User: What is the target?

Expert: It is a DUF6894 domain-containing protein from an unclassified Bradyrhizobium, and the sequence may cover just one domain. The binder is a nanobody.

User: Here is the target: MKRYSFDIRGREELALDEEGMMLPSIEAAQREAANSLADLARDMSRGAEMQHLSIEVRNAAGQVAEAHLGWIVRRLQ

And the starting nanobody: QVQLVESGGGSVQAGGSLRLSCAASGTTLSTYRVGWFRQAPGKEREGVAALRWSDGRTYYADSVKGRFTVSLDNAKNTVYLQMNSLKPEDTALYYCAATRLPFGQKILLIVYAYWGQGTQVTVSA

What is the site like?

Expert: It combines target strand residues such as Phe6, Ile8 and Ile55, an acidic loop around Asp17, and helical residues from Glu32 to Asp43. Numbering runs sequentially along each chain, without an antibody scheme. All structures and outcomes here are model predictions, plausible but untested by experiment.

User: What does swapping the binder's Ile110 to Leu, in CDR3, do?

Expert: The starting design has no reliable pose, so Ile110 has no known contacts. Predicted affinity is about the same, and the pose stays uncertain.

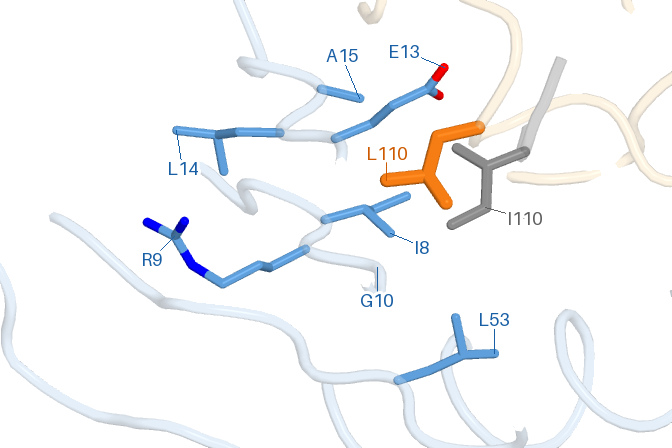
Ile110 to Leu near target Ile8 and Glu13, with the old side chain gray, the new one orange and target residues blue. Each close-up shows one of several predicted models, with close polar atoms joined by dashes; the description keeps to bonds found in a majority of the models.

User: And Phe103 to Asp, in the same loop?

Expert: The ring's partners are likewise unknown. This variant comes out behind in the prediction, still without a dependable pose. Adding a carboxylate may be unhelpful against an acidic target.

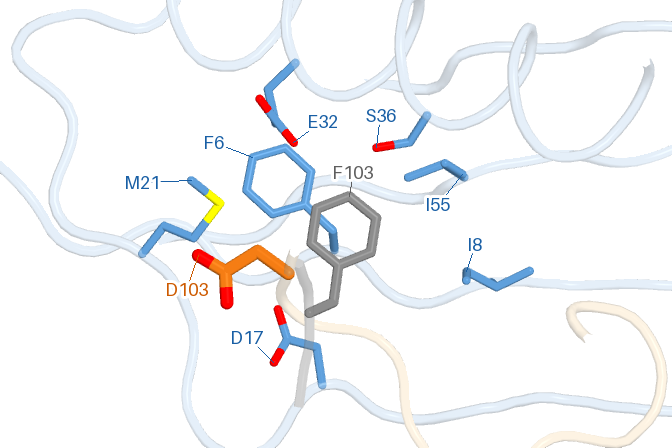
Phe103 to Asp, with target Phe6, Met21 and Glu32.

User: What about Leu101 to Lys, also in CDR3?

Expert: Leu101 cannot be placed on the target yet. The swap is predicted to weaken binding. No clear pose emerges, though the position may prefer a nonpolar side chain.

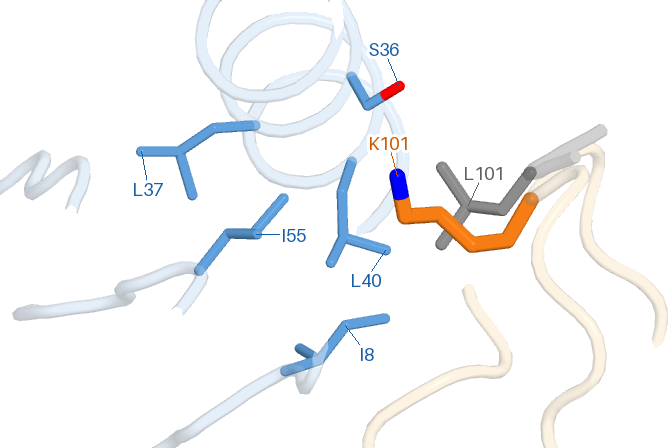
Leu101 to Lys, with target Ile8, Leu40 and Ile55.

User: Over in CDR2, how does Asp55 to Thr fare?

Expert: Asp55 has no established partner. Removing its charge leaves predicted binding essentially unchanged and the docking unresolved.

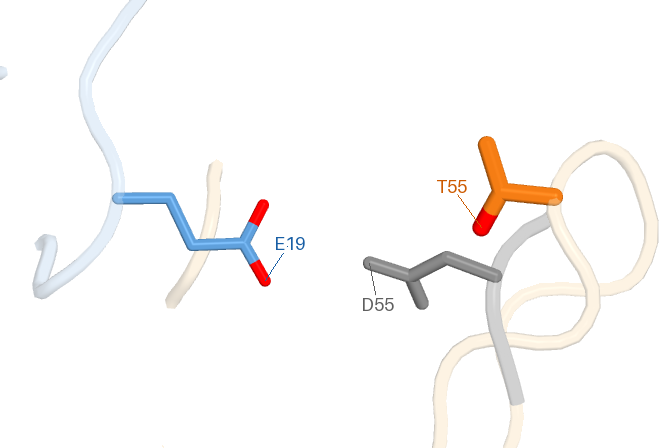
Asp55 to Thr, with target Glu19.

User: Suppose Ile110 goes to Arg?

Expert: From the same unplaced isoleucine, the prediction comes out level. A positive charge here does not settle the pose.

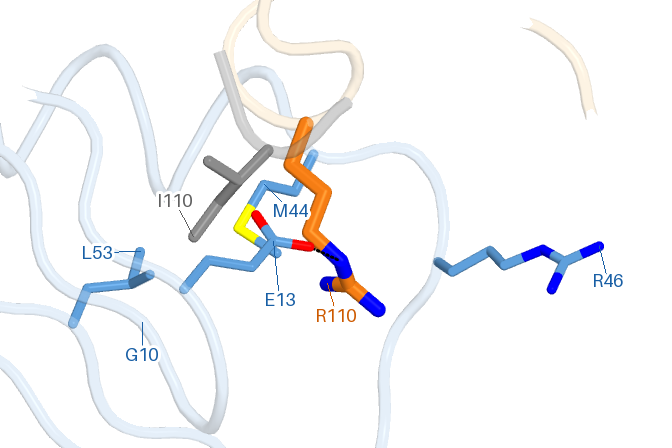
Ile110 to Arg, with target Glu13, Met44 and Arg46.

User: And Phe103 to Ser?

Expert: With the ring's contacts still undefined, the variant is predicted to bind worse, and its pose is unreliable. Serine is uncharged, so losing the ring may be what it has in common with aspartate.

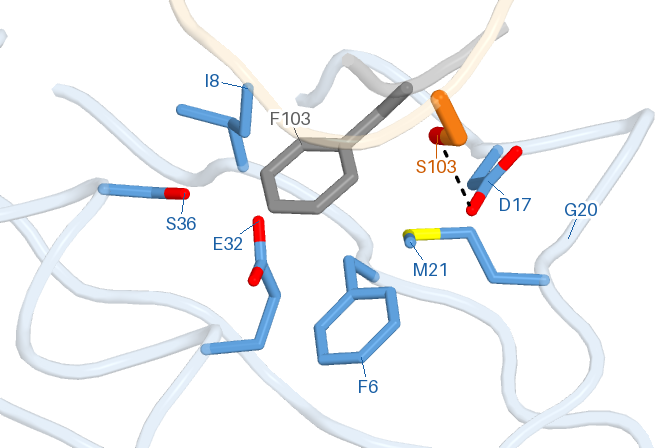
Phe103 to Ser, with target Phe6, Met21 and Ser36.

User: What about Ile110 to Met?

Expert: Again there are no trustworthy contacts to start from. Predicted affinity holds steady and the pose remains doubtful, so the starting sequence is still the working design.

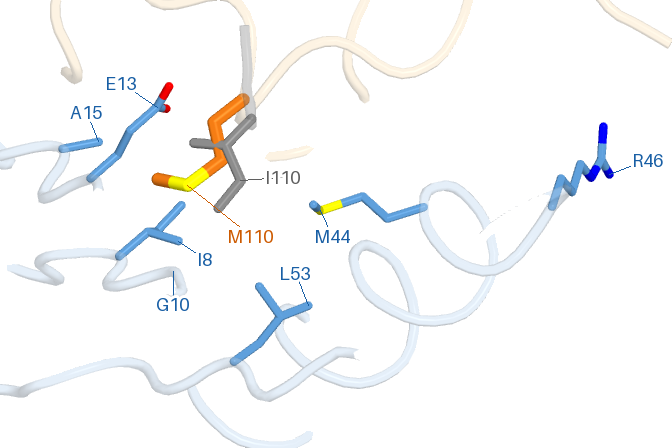
Ile110 to Met, with target Ile8, Glu13 and Leu53.

User: What happens with Leu108 to Ala, in CDR3?

Expert: Leu108 has no assignable contacts. The variant comes out far ahead in the prediction and becomes the working design. There is now a credible pose, in which Ala108 just grazes target Ala15. So light a contact hardly explains the gain; perhaps the larger leucine keeps the loop from seating.

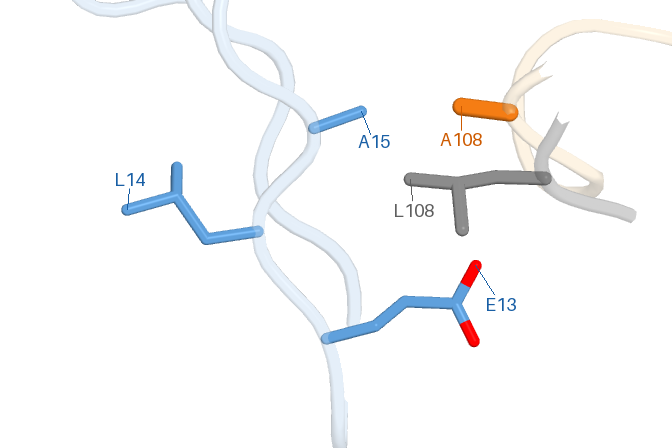
Leu108 to Ala, with target Glu13, Leu14 and Ala15.

User: From there, what about Gly104 to Leu?

Expert: The backbone of Gly104, in CDR3, hydrogen bonds to target Asp17 and to the backbone of Glu18. Predicted affinity is much lower with leucine, and the pose is lost. This close approach probably needs glycine's small size or its freedom of backbone angles.

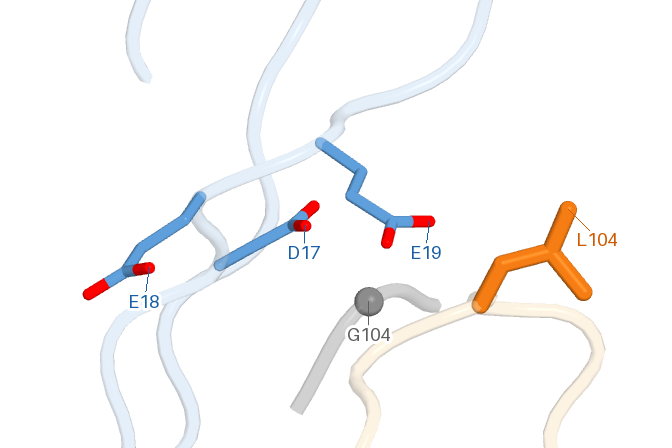
Gly104 to Leu, with target Asp17, Glu18 and Glu19.

User: And Ile107 to Leu?

Expert: Ile107, also in CDR3, has no lasting contact with the target. The swap is predicted to strengthen binding and joins Ala108 in the working design. Leu107 makes no steady contact either, so the interface offers no explanation, though loop shape might.

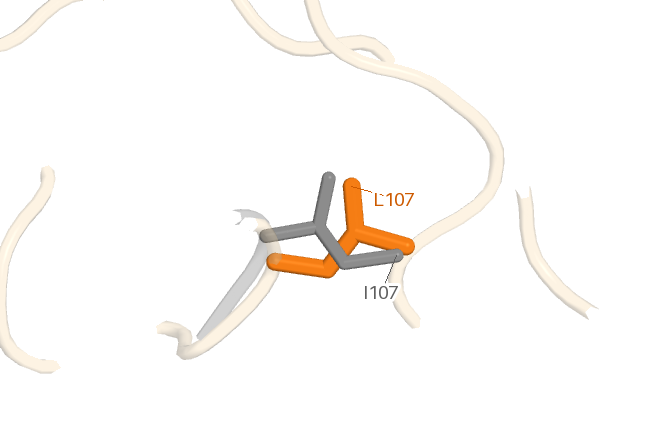
Ile107 to Leu, with no target residue close enough to draw.

User: How about Gln105 to Trp?

Expert: In CDR3, Gln105 hydrogen bonds to the backbone of target Phe6 and Ala15, and rests against Ile8, Ala15, Leu16 and Asp17. The variant is predicted to bind worse. Trp105 only brushes Glu19. The binder's Phe103 shifts from target Met21 and Glu32 toward Ile8 and Ile55, and its Tyr59 loses a hydrogen bond to Glu19. The bulky ring apparently cannot stand in for the amide.

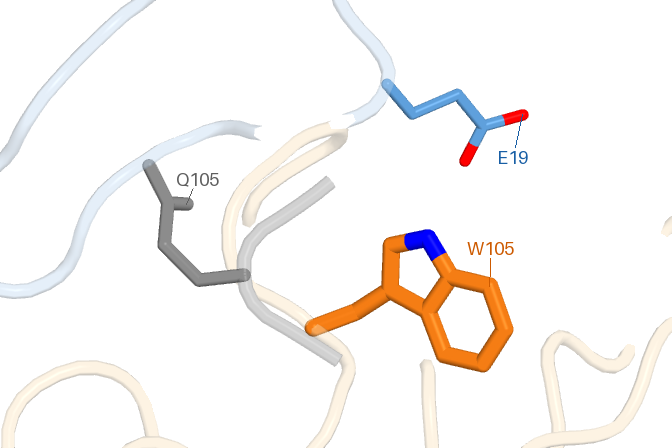
Gln105 to Trp, with target Glu19 and the old binder laid onto the new pose.

User: What does Phe103 to Val do?

Expert: In the working design, Phe103 lies against target Phe6, Met21, Glu32 and Ser36. Valine falls far behind in the prediction, leaving no reliable pose. Being nonpolar seems insufficient, since a short, branched side chain cannot span that surface.

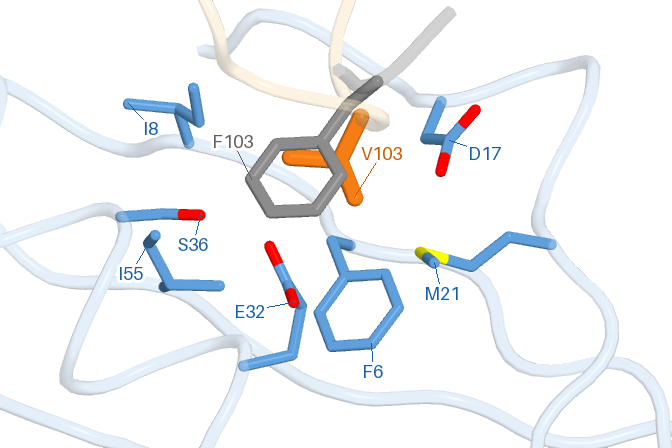
Phe103 to Val, with target Phe6, Met21, Glu32 and Ser36.

User: And Arg52 to Gly, in CDR2?

Expert: Arg52 forms a salt bridge with target Glu19. Predicted affinity is lower without it. Gly52 holds no contact, Tyr59 lets go of Glu19, and Gly104 loses its backbone bond to Glu18. The binder's Lys106 moves to pair with Glu19, apparently without making up the loss. Arg52 probably helps keep this acidic loop aligned with the binder.

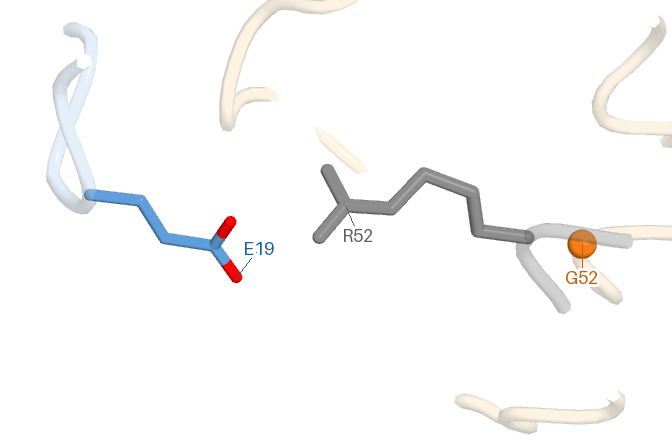
Arg52 to Gly, with target Glu19.

User: What about Val111 to Ile?

Expert: Val111 in CDR3 sits against target Ile8. Predicted binding is about equal, so valine stays. Ile111 lightly touches Ile8 and Leu40, suggesting that the extra carbon adds little useful packing.

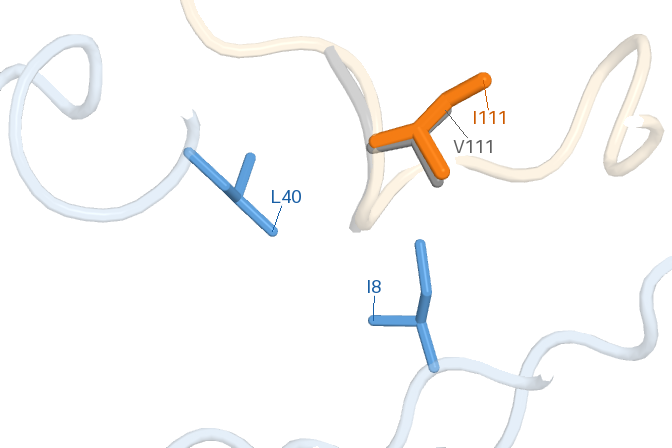
Val111 to Ile, with target Ile8 and Leu40.

User: And Arg100 to Lys?

Expert: Arg100 in CDR3 makes a salt bridge with target Asp43 but also lies near the like-charged Arg42. The two designs come out even in the prediction, and arginine is kept. Lys100 loses the bridge and remains near Arg42, so that bridge may contribute little.

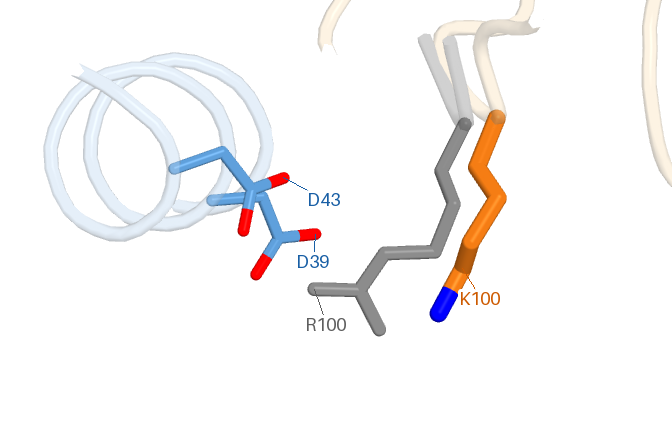
Arg100 to Lys, with target Asp39 and Asp43.

User: How does Leu101 to Phe fare?

Expert: Leu101 now lies against target Ser36 and Leu40. The variant is predicted to bind much better and becomes the working design. Phe101 keeps those contacts and also reaches Ile8 and Ile55, while the binder's Pro102 gains contact with Ser36 and Phe103 with Asp17. The ring likely fills a hydrophobic patch between helix and strands, which also fits lysine's poor showing.

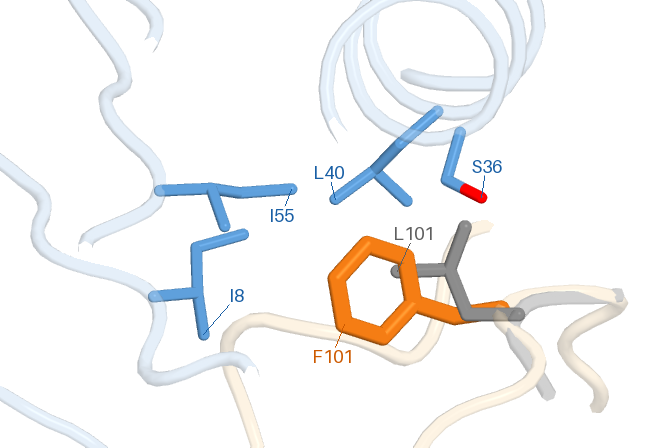
Leu101 to Phe, with target Ile8, Ser36, Leu40 and Ile55.

User: What about Gln105 to Ser?

Expert: Gln105 still bonds to the backbone of target Phe6 and Ala15 and packs along Ile8 and the loop. The swap is predicted to weaken binding sharply. Ser105 keeps only packing against Ala15. Phe103 leaves Asp17 and Gly104 loses its bond to Glu18, although Ile110 gains a backbone hydrogen bond to target Glu13. With serine seemingly too short and tryptophan too bulky, glutamine's reach and amide both appear to matter.

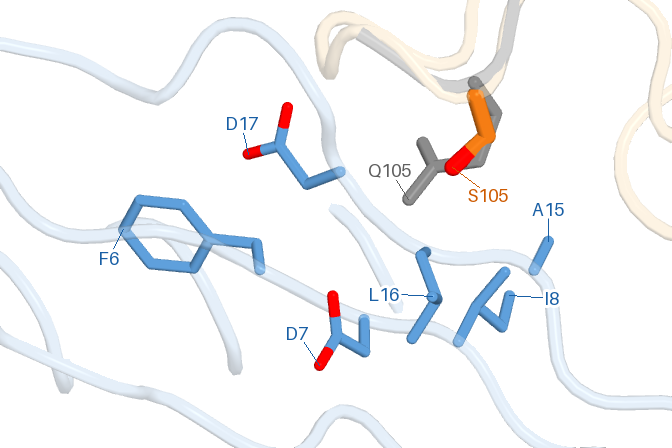
Gln105 to Ser, with target Phe6, Ile8, Ala15 and Asp17.

User: And Tyr114 to Ala?

Expert: Tyr114 in CDR3 leans on target Asp43 and hydrogen bonds to it. Predicted affinity hardly moves, and tyrosine stays. Ala114 makes no lasting contact, another hint that Asp43 is a minor partner.

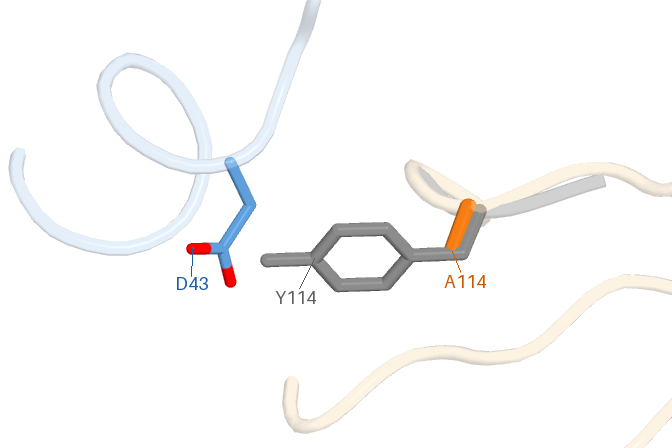
Tyr114 to Ala, with target Asp43.

User: What does Phe103 to Met do?

Expert: Phe103 now contacts target Phe6, Asp17, Met21, Glu32 and Ser36. The methionine variant is predicted to bind far worse. It keeps Phe6, Glu32 and Ser36 but misses Asp17 and Met21. Taken with aspartate, serine and valine, this suggests the site favors a broad, flat ring.

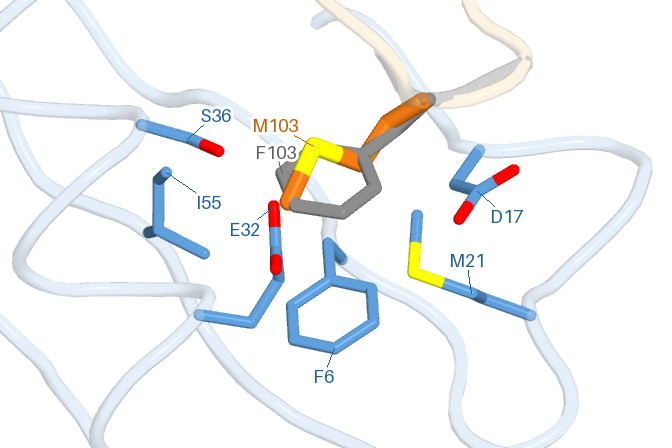
Phe103 to Met, with target Phe6, Asp17, Met21 and Glu32.

User: Which design is best overall?

Expert: The one carrying Leu108 to Ala, Ile107 to Leu and Leu101 to Phe. It is predicted to bind far better than the start, with a confidently modelled interface.

Its sequence is: QVQLVESGGGSVQAGGSLRLSCAASGTTLSTYRVGWFRQAPGKEREGVAALRWSDGRTYYADSVKGRFTVSLDNAKNTVYLQMNSLKPEDTALYYCAATRFPFGQKLALIVYAYWGQGTQVTVSA

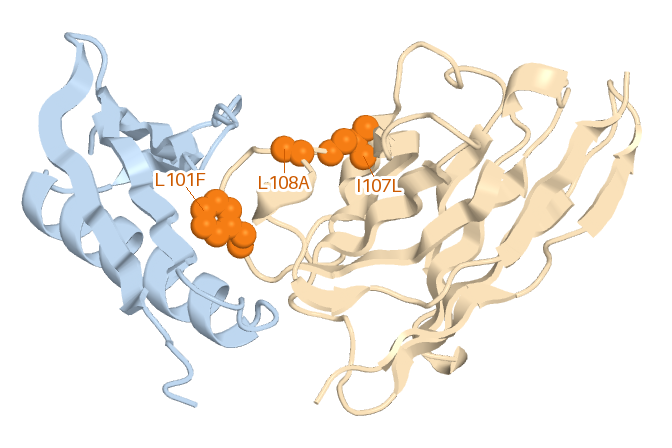
The whole final complex, with the target pale blue, the binder pale orange and side chains that differ from the start as orange spheres.

User: So what does this target want from a binder?

Expert: The predictions favor a CDR3 with aromatic rings at 101 and 103, the first over target Ile8, Leu40 and Ile55, the second against Phe6 and Met21. They favor glycine at 104 and glutamine at 105 for hydrogen bonds along the target's loop and strand, followed by leucine at 107 and a small residue at 108.

Positive charge suits the acidic loop. Arg52 pairs with target Glu19, joined by the binder's Arg57 and a hydrogen bond from Tyr59, while Lys106 pairs with Glu18. Of these, only Arg52 is tested by a swap. Positions 100, 111 and 114 tolerate the changes tried, as do 55 and 110, though those are tested only without a reliable pose.

The predictions argue against lysine at 101, losing the ring at 103, bulk at 104 or 108, a much shorter or larger residue at 105, and removing Arg52.